Engineer: The target is an HPr family phosphocarrier protein from an uncultured Blautia species: MISKHIKFNSVEEITEFVNMMSRQGYNADLSRGSFIVDAKSILGVIALGLGQIIRMDIYLDKQATAYDVEQTFTKYYA

The starting antibody Fv, numbered sequentially along each chain, is: VH: QVQLQQPGAELVKPGASVKMSCKASGYTFTDYWITWVKQRPGQGLEWIGDIYPETGDTNYNEKFKSKATLTVDTSSSTAYMQLRSLTSEDSAVYYCARKGEPGTLSGHAYAYWGQGTSVTVSS VL: DIVLTQSPVSLAVSLGQRATISCRASESLLISGHDELYWYQQKPGQAPKLLIYRASNLESGIPARFSGSGSRTDFTLTIHPVEADDVATYYCQQNMLMSVTFGGGTKLEIK

Predicted starting complex, target first:
Amino acid sequence: MISKHIKFNSVEEITEFVNMMSRQGYNADLSRGSFIVDAKSILGVIALGLGQIIRMDIYLDKQATAYDVEQTFTKYYA
Amino acid sequence: QVQLQQPGAELVKPGASVKMSCKASGYTFTDYWITWVKQRPGQGLEWIGDIYPETGDTNYNEKFKSKATLTVDTSSSTAYMQLRSLTSEDSAVYYCARKGEPGTLSGHAYAYWGQGTSVTVSS
Amino acid sequence: DIVLTQSPVSLAVSLGQRATISCRASESLLISGHDELYWYQQKPGQAPKLLIYRASNLESGIPARFSGSGSRTDFTLTIHPVEADDVATYYCQQNMLMSVTFGGGTKLEIK
Repeated sequence: MISKHIKFNSVEEITEFVNMMSRQGYNADLSRGSFIVDAKSILGVIALGLGQIIRMDIYLDKQATAYDVEQTFTKYYA
Repeated sequence: QVQLQQPGAELVKPGASVKMSCKASGYTFTDYWITWVKQRPGQGLEWIGDIYPETGDTNYNEKFKSKATLTVDTSSSTAYMQLRSLTSEDSAVYYCARKGEPGTLSGHAYAYWGQGTSVTVSS
Repeated sequence: DIVLTQSPVSLAVSLGQRATISCRASESLLISGHDELYWYQQKPGQAPKLLIYRASNLESGIPARFSGSGSRTDFTLTIHPVEADDVATYYCQQNMLMSVTFGGGTKLEIK
């Protein structure tokens, strides 16, 4: 399991992120404080808000490595 | 060992304010949200809000937005909640809590709790 | 807000028997392949204590006589066998959809 802080500066970035996450075989949660949403849910991710520090928790499957996941999502790292 | 220390009791008058503390130890204070929860006598639990000490970012339950203010003092590893315009409805035990470790299956559970501060509002 | 409805409000169970506590959510709690439902025990004068995370996972240090089951909207906390130390109020909790809510609680007594 990988846990990283991320941030979105526009709805376009959220859309890109959700599309990319939705192509992955693994699942992930995004959270801000007490609130948790599915990282593959566009409406959920939008609800967390722009410009906020968000925690991304990724549940690796057998086909993904931490290195590959970090390369895929590093542009969103806060 | 993660610990959250709260004062045991506060006796206050209607209309006044009270500021209560939650002193954290055993972990890096600035890396974790602190959550506040209300429990009226003989009743259930109600989420008030949370604060991220690193940034001061907050989330509030809409019901408490005009009642509670959450702050931190990072130099003393202490979170604070101020309740204003106290009425008898504010008489309760107030807990601070912290979630489990990020990136674990229990990371969204409230794993660590203070012992609670009992606030009594009386004239 | 997601409403969590617990039943019964209270129950009395003989030592060594099974206690069953229900929590029903107004919306599905299934997210990313797991249910975001949590169970806590609270004894008089004490803070809540985490028992079960993500519907069915036992927290470290909690006796194996506690178990959780269910999915989506219907969840159960089971205590078997019930011991005297289990006298407490039990709460379910969720933190989805920009809200944090608790069930109303279930008080367990020994008869």

Where does it sit?

Analyst: Around the target's Arg32 to Asp38, a loop and its flanking strands, reaching nearby strands and a helix. Structures and outcomes here are computed, with each effect resting on how a model rates the interface. Antibody residues carry VH or VL; the others are the target's.

Engineer: The first mutant pairs VH E54Y in CDR-H2 with VL M96L in CDR-L3. VH Glu54 has no steady contact, and VL Met96 only grazes Ile36. What happens?

Analyst: Predicted affinity rises, and this becomes the baseline. VH Tyr54 rests against Ile53 and VL Leu96 against Ile36, while VL Leu97 gains a backbone hydrogen bond with Ile36. Covering these isoleucines plausibly helps, though neither change is isolated.

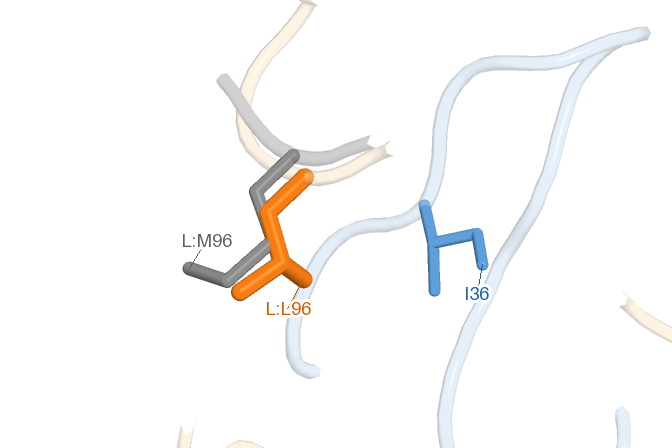
VL M96L beside Ile36, with the old side chain gray, the new one orange and target residues blue. Here and below, any dashes link polar atoms that lie close in one sampled model; only those that persist from model to model count as bonds in the text.

Engineer: What about VL S32A, in CDR-L1? The serine hydrogen-bonds to the backbone of Ala28.

Analyst: It is predicted to strengthen binding and is carried forward. VL Ala32 nestles against Ala28, although VL Leu97 loses its backbone bond. The hydroxyl's bond may not repay the cost of shedding water.

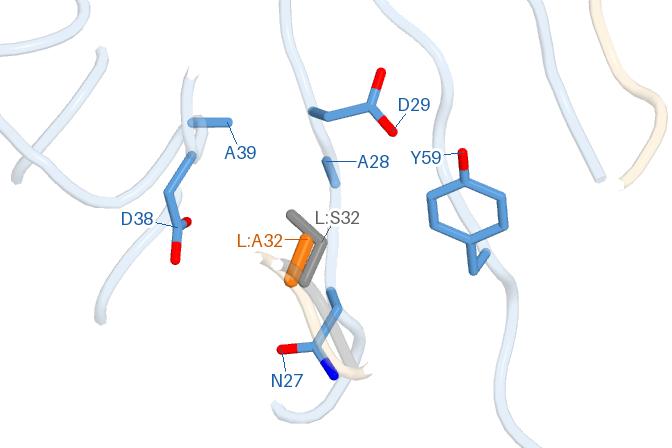
VL S32A with Asn27, Ala28, Asp29, Asp38 and Tyr59.

Engineer: VH Asp50, in CDR-H2, makes hydrogen bonds to Ser34, including its backbone. How does D50T fare?

Analyst: This mutant is far less likely to bind, by the model, so the baseline stays. No reliable pose emerges. Threonine probably cannot match the carboxylate's reach and its two accepting oxygens.

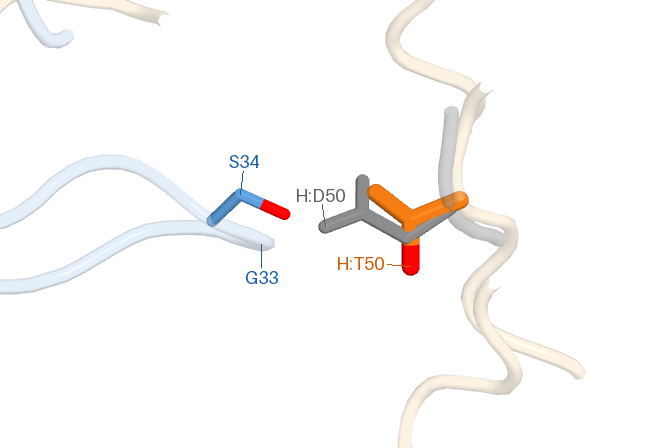
VH D50T with Gly33 and Ser34.

Engineer: VL Ala32 lies against Ala28. What does A32L do?

Analyst: Predicted affinity falls sharply, and alanine stays. Leucine touches Asn27, Ala28, Asp29 and Asp38, while VL Leu96 loses Ile36. The extra contacts likely amount to greasy bulk crowded among polar groups.

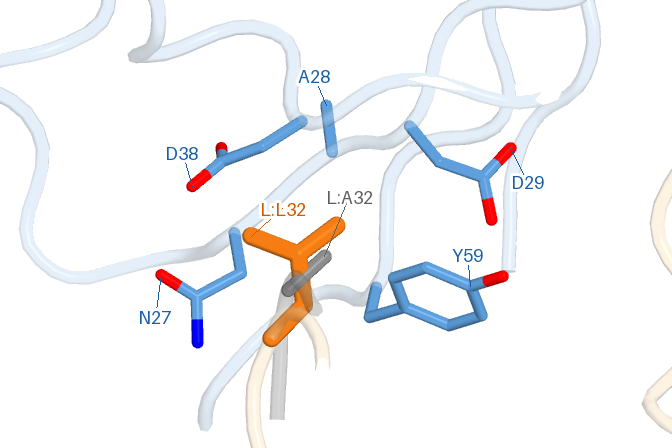
VL A32L with Asn27, Ala28, Asp29, Asp38 and Tyr59.

Engineer: And VH T55D, in CDR-H2, where the threonine just brushes Ile53?

Analyst: That is computed to be favorable and joins the baseline. Aspartate touches Ile53 just as lightly, but VH Asp57 gains a hydrogen bond to Gln52 and VH Asp50 meets Gly33. Any benefit seems indirect, perhaps through the loop's shape.

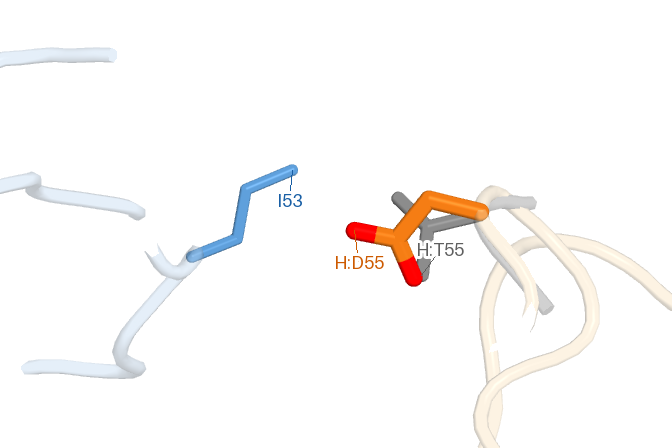
VH T55D beside Ile53.

Engineer: What does VL A32S do in this background, replacing the alanine against Ala28?

Analyst: Predicted affinity is lower, so alanine remains. Serine touches Asn27 and hydrogen-bonds to Asp29 and the Ala28 backbone. Asp29 also gains a bond from VL His34 but loses one from VH His108. Additional hydrogen bonds need not pay when they displace water or another partner.

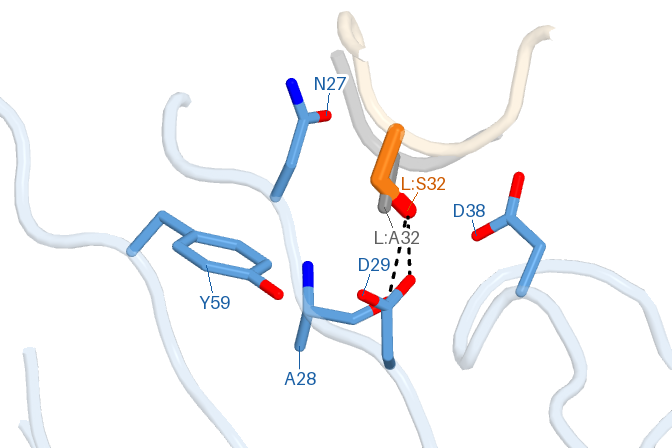
VL A32S with Asn27, Ala28, Asp29, Asp38 and Tyr59.

Engineer: In CDR-H3, VH Lys99 hydrogen-bonds to the Gly33 backbone and touches Ser34. How about K99M?

Analyst: It is predicted to weaken binding greatly and is set aside. The model finds no convincing pose. Methionine lacks both the hydrogen-bond donor and the charge, and either may matter in these surroundings.

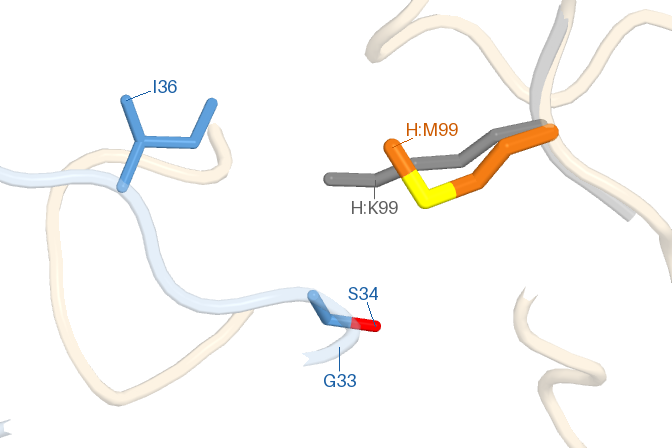
VH K99M laid onto the baseline pose, with Gly33, Ser34 and Ile36.

Engineer: Suppose VL A32S comes with VL M98K, in CDR-L3. The alanine contacts Ala28, and the methionine lies against Phe35 and Ala47.

Analyst: Predicted affinity falls steeply, with no dependable pose, and the baseline holds. A charge beside that nonpolar patch could be costly, but the serine is already unfavorable alone, so the blame cannot be divided.

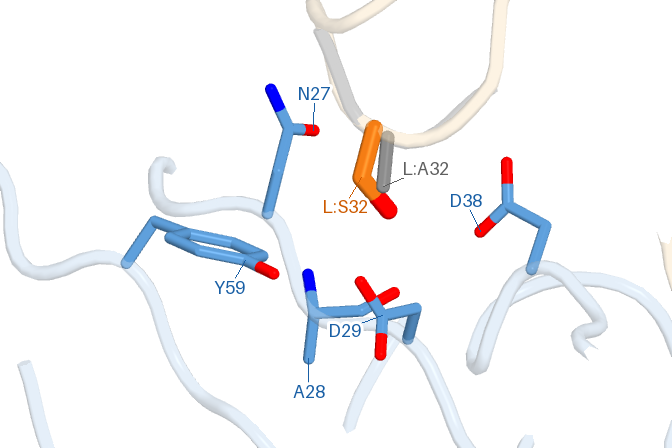
VL A32S laid onto the baseline pose, with Asn27, Ala28, Asp29, Asp38 and Tyr59.

Engineer: Now VH T35N, D50L and H108N, one in each heavy-chain CDR. VH Thr35 and VH Asp50 hydrogen-bond to Ser34, and the latter touches Gly33. VH His108 bonds to Asp29 and contacts Ile36. The result?

Analyst: The set is computed to be highly unfavorable and is dropped. Its placement is uncertain. Leucine cannot make the aspartate's hydrogen bonds, which could suffice as an explanation, though the other changes may contribute.

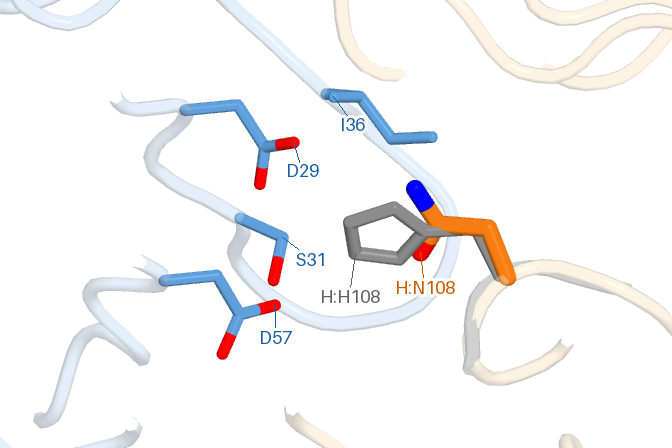
VH H108N laid onto the baseline pose, with Asp29, Ser31, Ile36 and Asp57.

Engineer: What of VH D50S with VL N95H? The aspartate holds Ser34 and touches Gly33; the CDR-L3 asparagine lies against Ile36 and shares a backbone hydrogen bond with it.

Analyst: By the model, this mutant is much less likely to bind, leaving the baseline in place. No pose is trustworthy. Serine may be too short for Ser34, and histidine may disturb the backbone pairing.

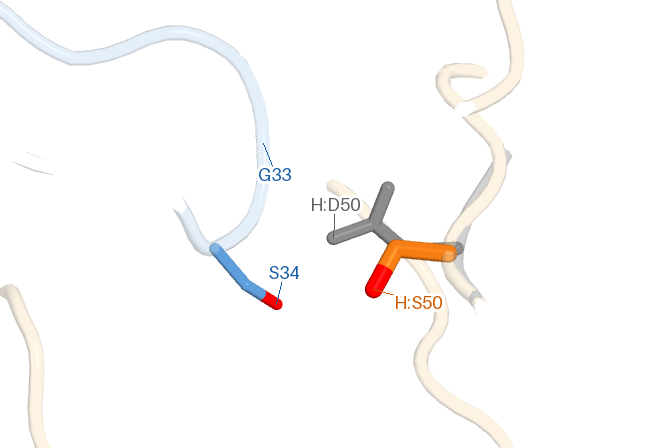
VH D50S laid onto the baseline pose, with Gly33 and Ser34.

Engineer: Take VH K99M, VL E36Q and VL M98K together. VH Lys99 engages Gly33 and Ser34, VL Glu36 in CDR-L1 sits near the like-charged Asp29, and VL Met98 contacts Phe35 and Ala47. How do they fare?

Analyst: Predicted affinity is higher, and all three enter the baseline. VH Met99 rests on Gly33 and VL Gln36 on Ile36, while VL Lys98 hardly reaches its neighbors. VH His108 trades its Asp29 bond for Ser31, and VL Asn95 bonds to the Ser34 backbone. Two of these changes appear in earlier unfavorable mutants, so context matters. Neutralizing the glutamate may ease repulsion from Asp29 and make the VH lysine's charge dispensable, but no mutant isolates that.

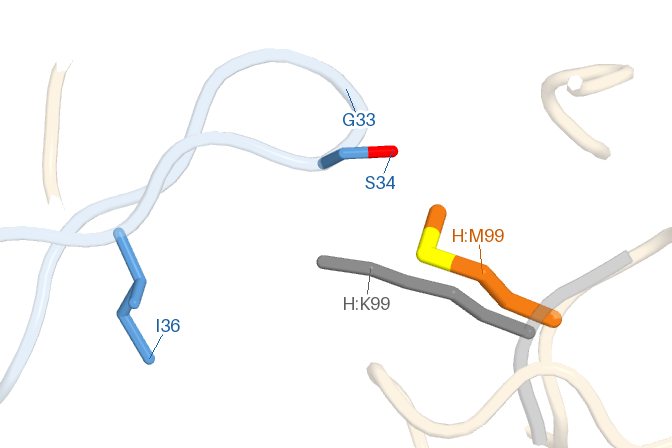
VH K99M with Gly33, Ser34 and Ile36.

Engineer: VH His108 now hydrogen-bonds to Ser31 and Arg55 and lies against Ser31 and Ile36. What does H108M do?

Analyst: Predicted affinity falls a long way, so histidine stays. Methionine finds no lasting contact, and CDR-H2 loses contacts with Arg32, Gln52 and Ile53. The polar ring probably helps position the whole Fv.

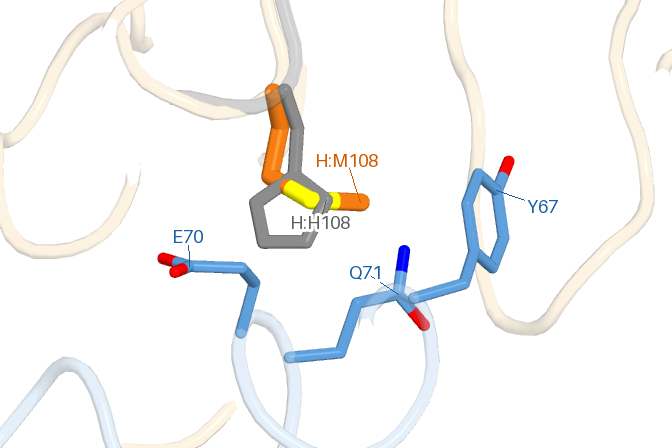
VH H108M, with the old binder laid onto the new pose, and Tyr67, Glu70 and Gln71.

Engineer: And VL A32V, at the alanine facing Ala28?

Analyst: Valine is predicted to weaken binding and is not kept. It touches Asn27, Asp38 and Tyr59 instead of Ala28. Like leucine, it seems too bulky here.

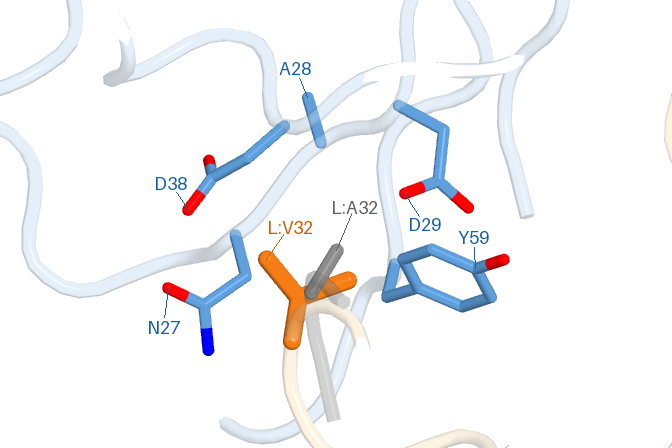
VL A32V with Asn27, Ala28, Asp29, Asp38 and Tyr59.

Engineer: VL Val100, in CDR-L3, leans on Phe35. How does V100A fare?

Analyst: Predicted affinity is much lower, and valine remains. Alanine merely skims Ser34, and VH contacts with Met1, Gln52 and Ile53 disappear. Losing support under Phe35 may let the interface shift.

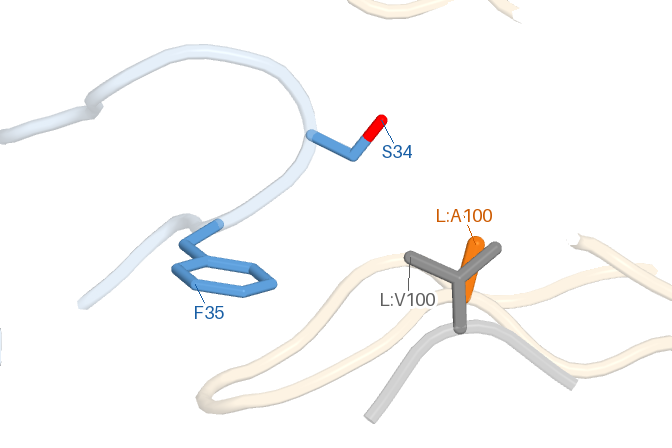
VL V100A with Ser34 and Phe35.

Engineer: Consider VH D50E with VL L96F and S99R. The aspartate bonds to Ser34. In CDR-L3, the leucine now only brushes Phe35 and Ile36, and the serine brushes Phe35.

Analyst: The combination is computed to be strongly unfavorable, so the baseline stands. Glutamate keeps the Ser34 bonds, and the larger VL residues remain marginal, but VH Tyr52 and VH Tyr54 both lose Ile53. Added bulk may displace CDR-H2, though no single change can be blamed.

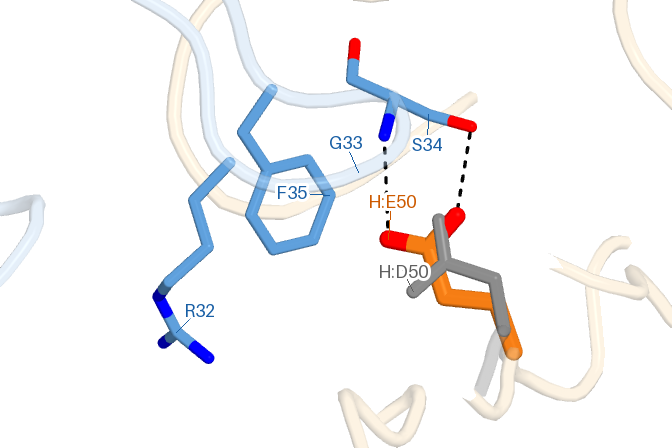
VH D50E with Arg32, Gly33, Ser34 and Phe35.

Engineer: What about VL I31F, L96R and S99G? The CDR-L1 isoleucine contacts Asp38, and the other two have those same glancing contacts.

Analyst: Predicted affinity falls, and the baseline is unchanged. VL Phe31 spreads across Ile36, Val37 and Asp38, while arginine and glycine make little contact. VL Ala32 loses Ala28, and VH His108 no longer rests against Ser31. These contacts do not single out a cause.

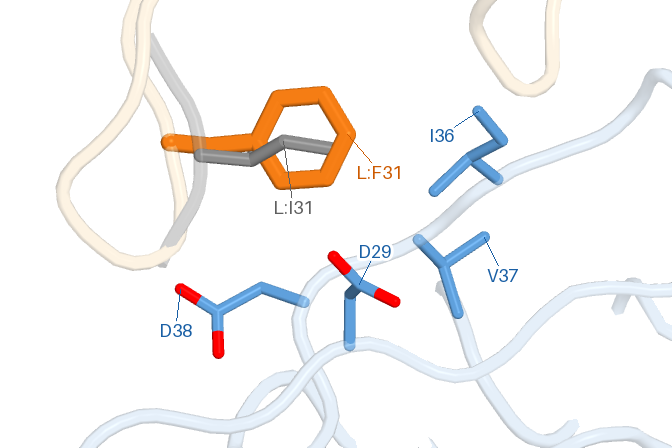
VL I31F with Asp29, Ile36, Val37 and Asp38.

Engineer: Which design comes out best overall?

Analyst: The one carrying VH E54Y, T55D and K99M with VL S32A, E36Q, M96L and M98K. Its predicted affinity is far higher than the start's, and its modelled interface is confident: VH: QVQLQQPGAELVKPGASVKMSCKASGYTFTDYWITWVKQRPGQGLEWIGDIYPYDGDTNYNEKFKSKATLTVDTSSSTAYMQLRSLTSEDSAVYYCARMGEPGTLSGHAYAYWGQGTSVTVSS VL: DIVLTQSPVSLAVSLGQRATISCRASESLLIAGHDQLYWYQQKPGQAPKLLIYRASNLESGIPARFSGSGSRTDFTLTIHPVEADDVATYYCQQNLLKSVTFGGGTKLEIK

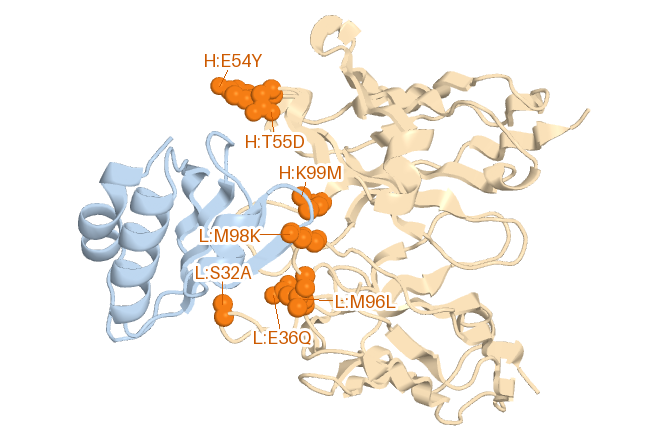
The final complex, target pale blue and binder pale orange, with side chains that differ from the start as orange spheres.

Engineer: So what does this target want from a binder?

Analyst: The predictions favor a polar grip on the Ser34 loop with nonpolar support beside it. That means aspartate at VH 50 for Ser34, histidine at VH 108 for Ser31 and Arg55, and valine's bulk at VL 100 against Phe35. VL 32 does best as a small, nonpolar alanine facing Ala28.

The best model also has VL Asn95 and VL Leu97 pairing with the Ile36 backbone, and salt bridges from VH Asp57 to Arg32 and VL Arg54 to Asp29, though none is tested alone. Aspartate at VH 55 is favored, apparently indirectly. Tyrosine at VH 54 over Ile53 and a neutral VL 36 near Asp29 have support only within combinations.

The predictions argue against enlarging VL 32, shrinking VL 100, replacing VH Asp50 or VH His108, and removing the VH 99 lysine without accompanying changes.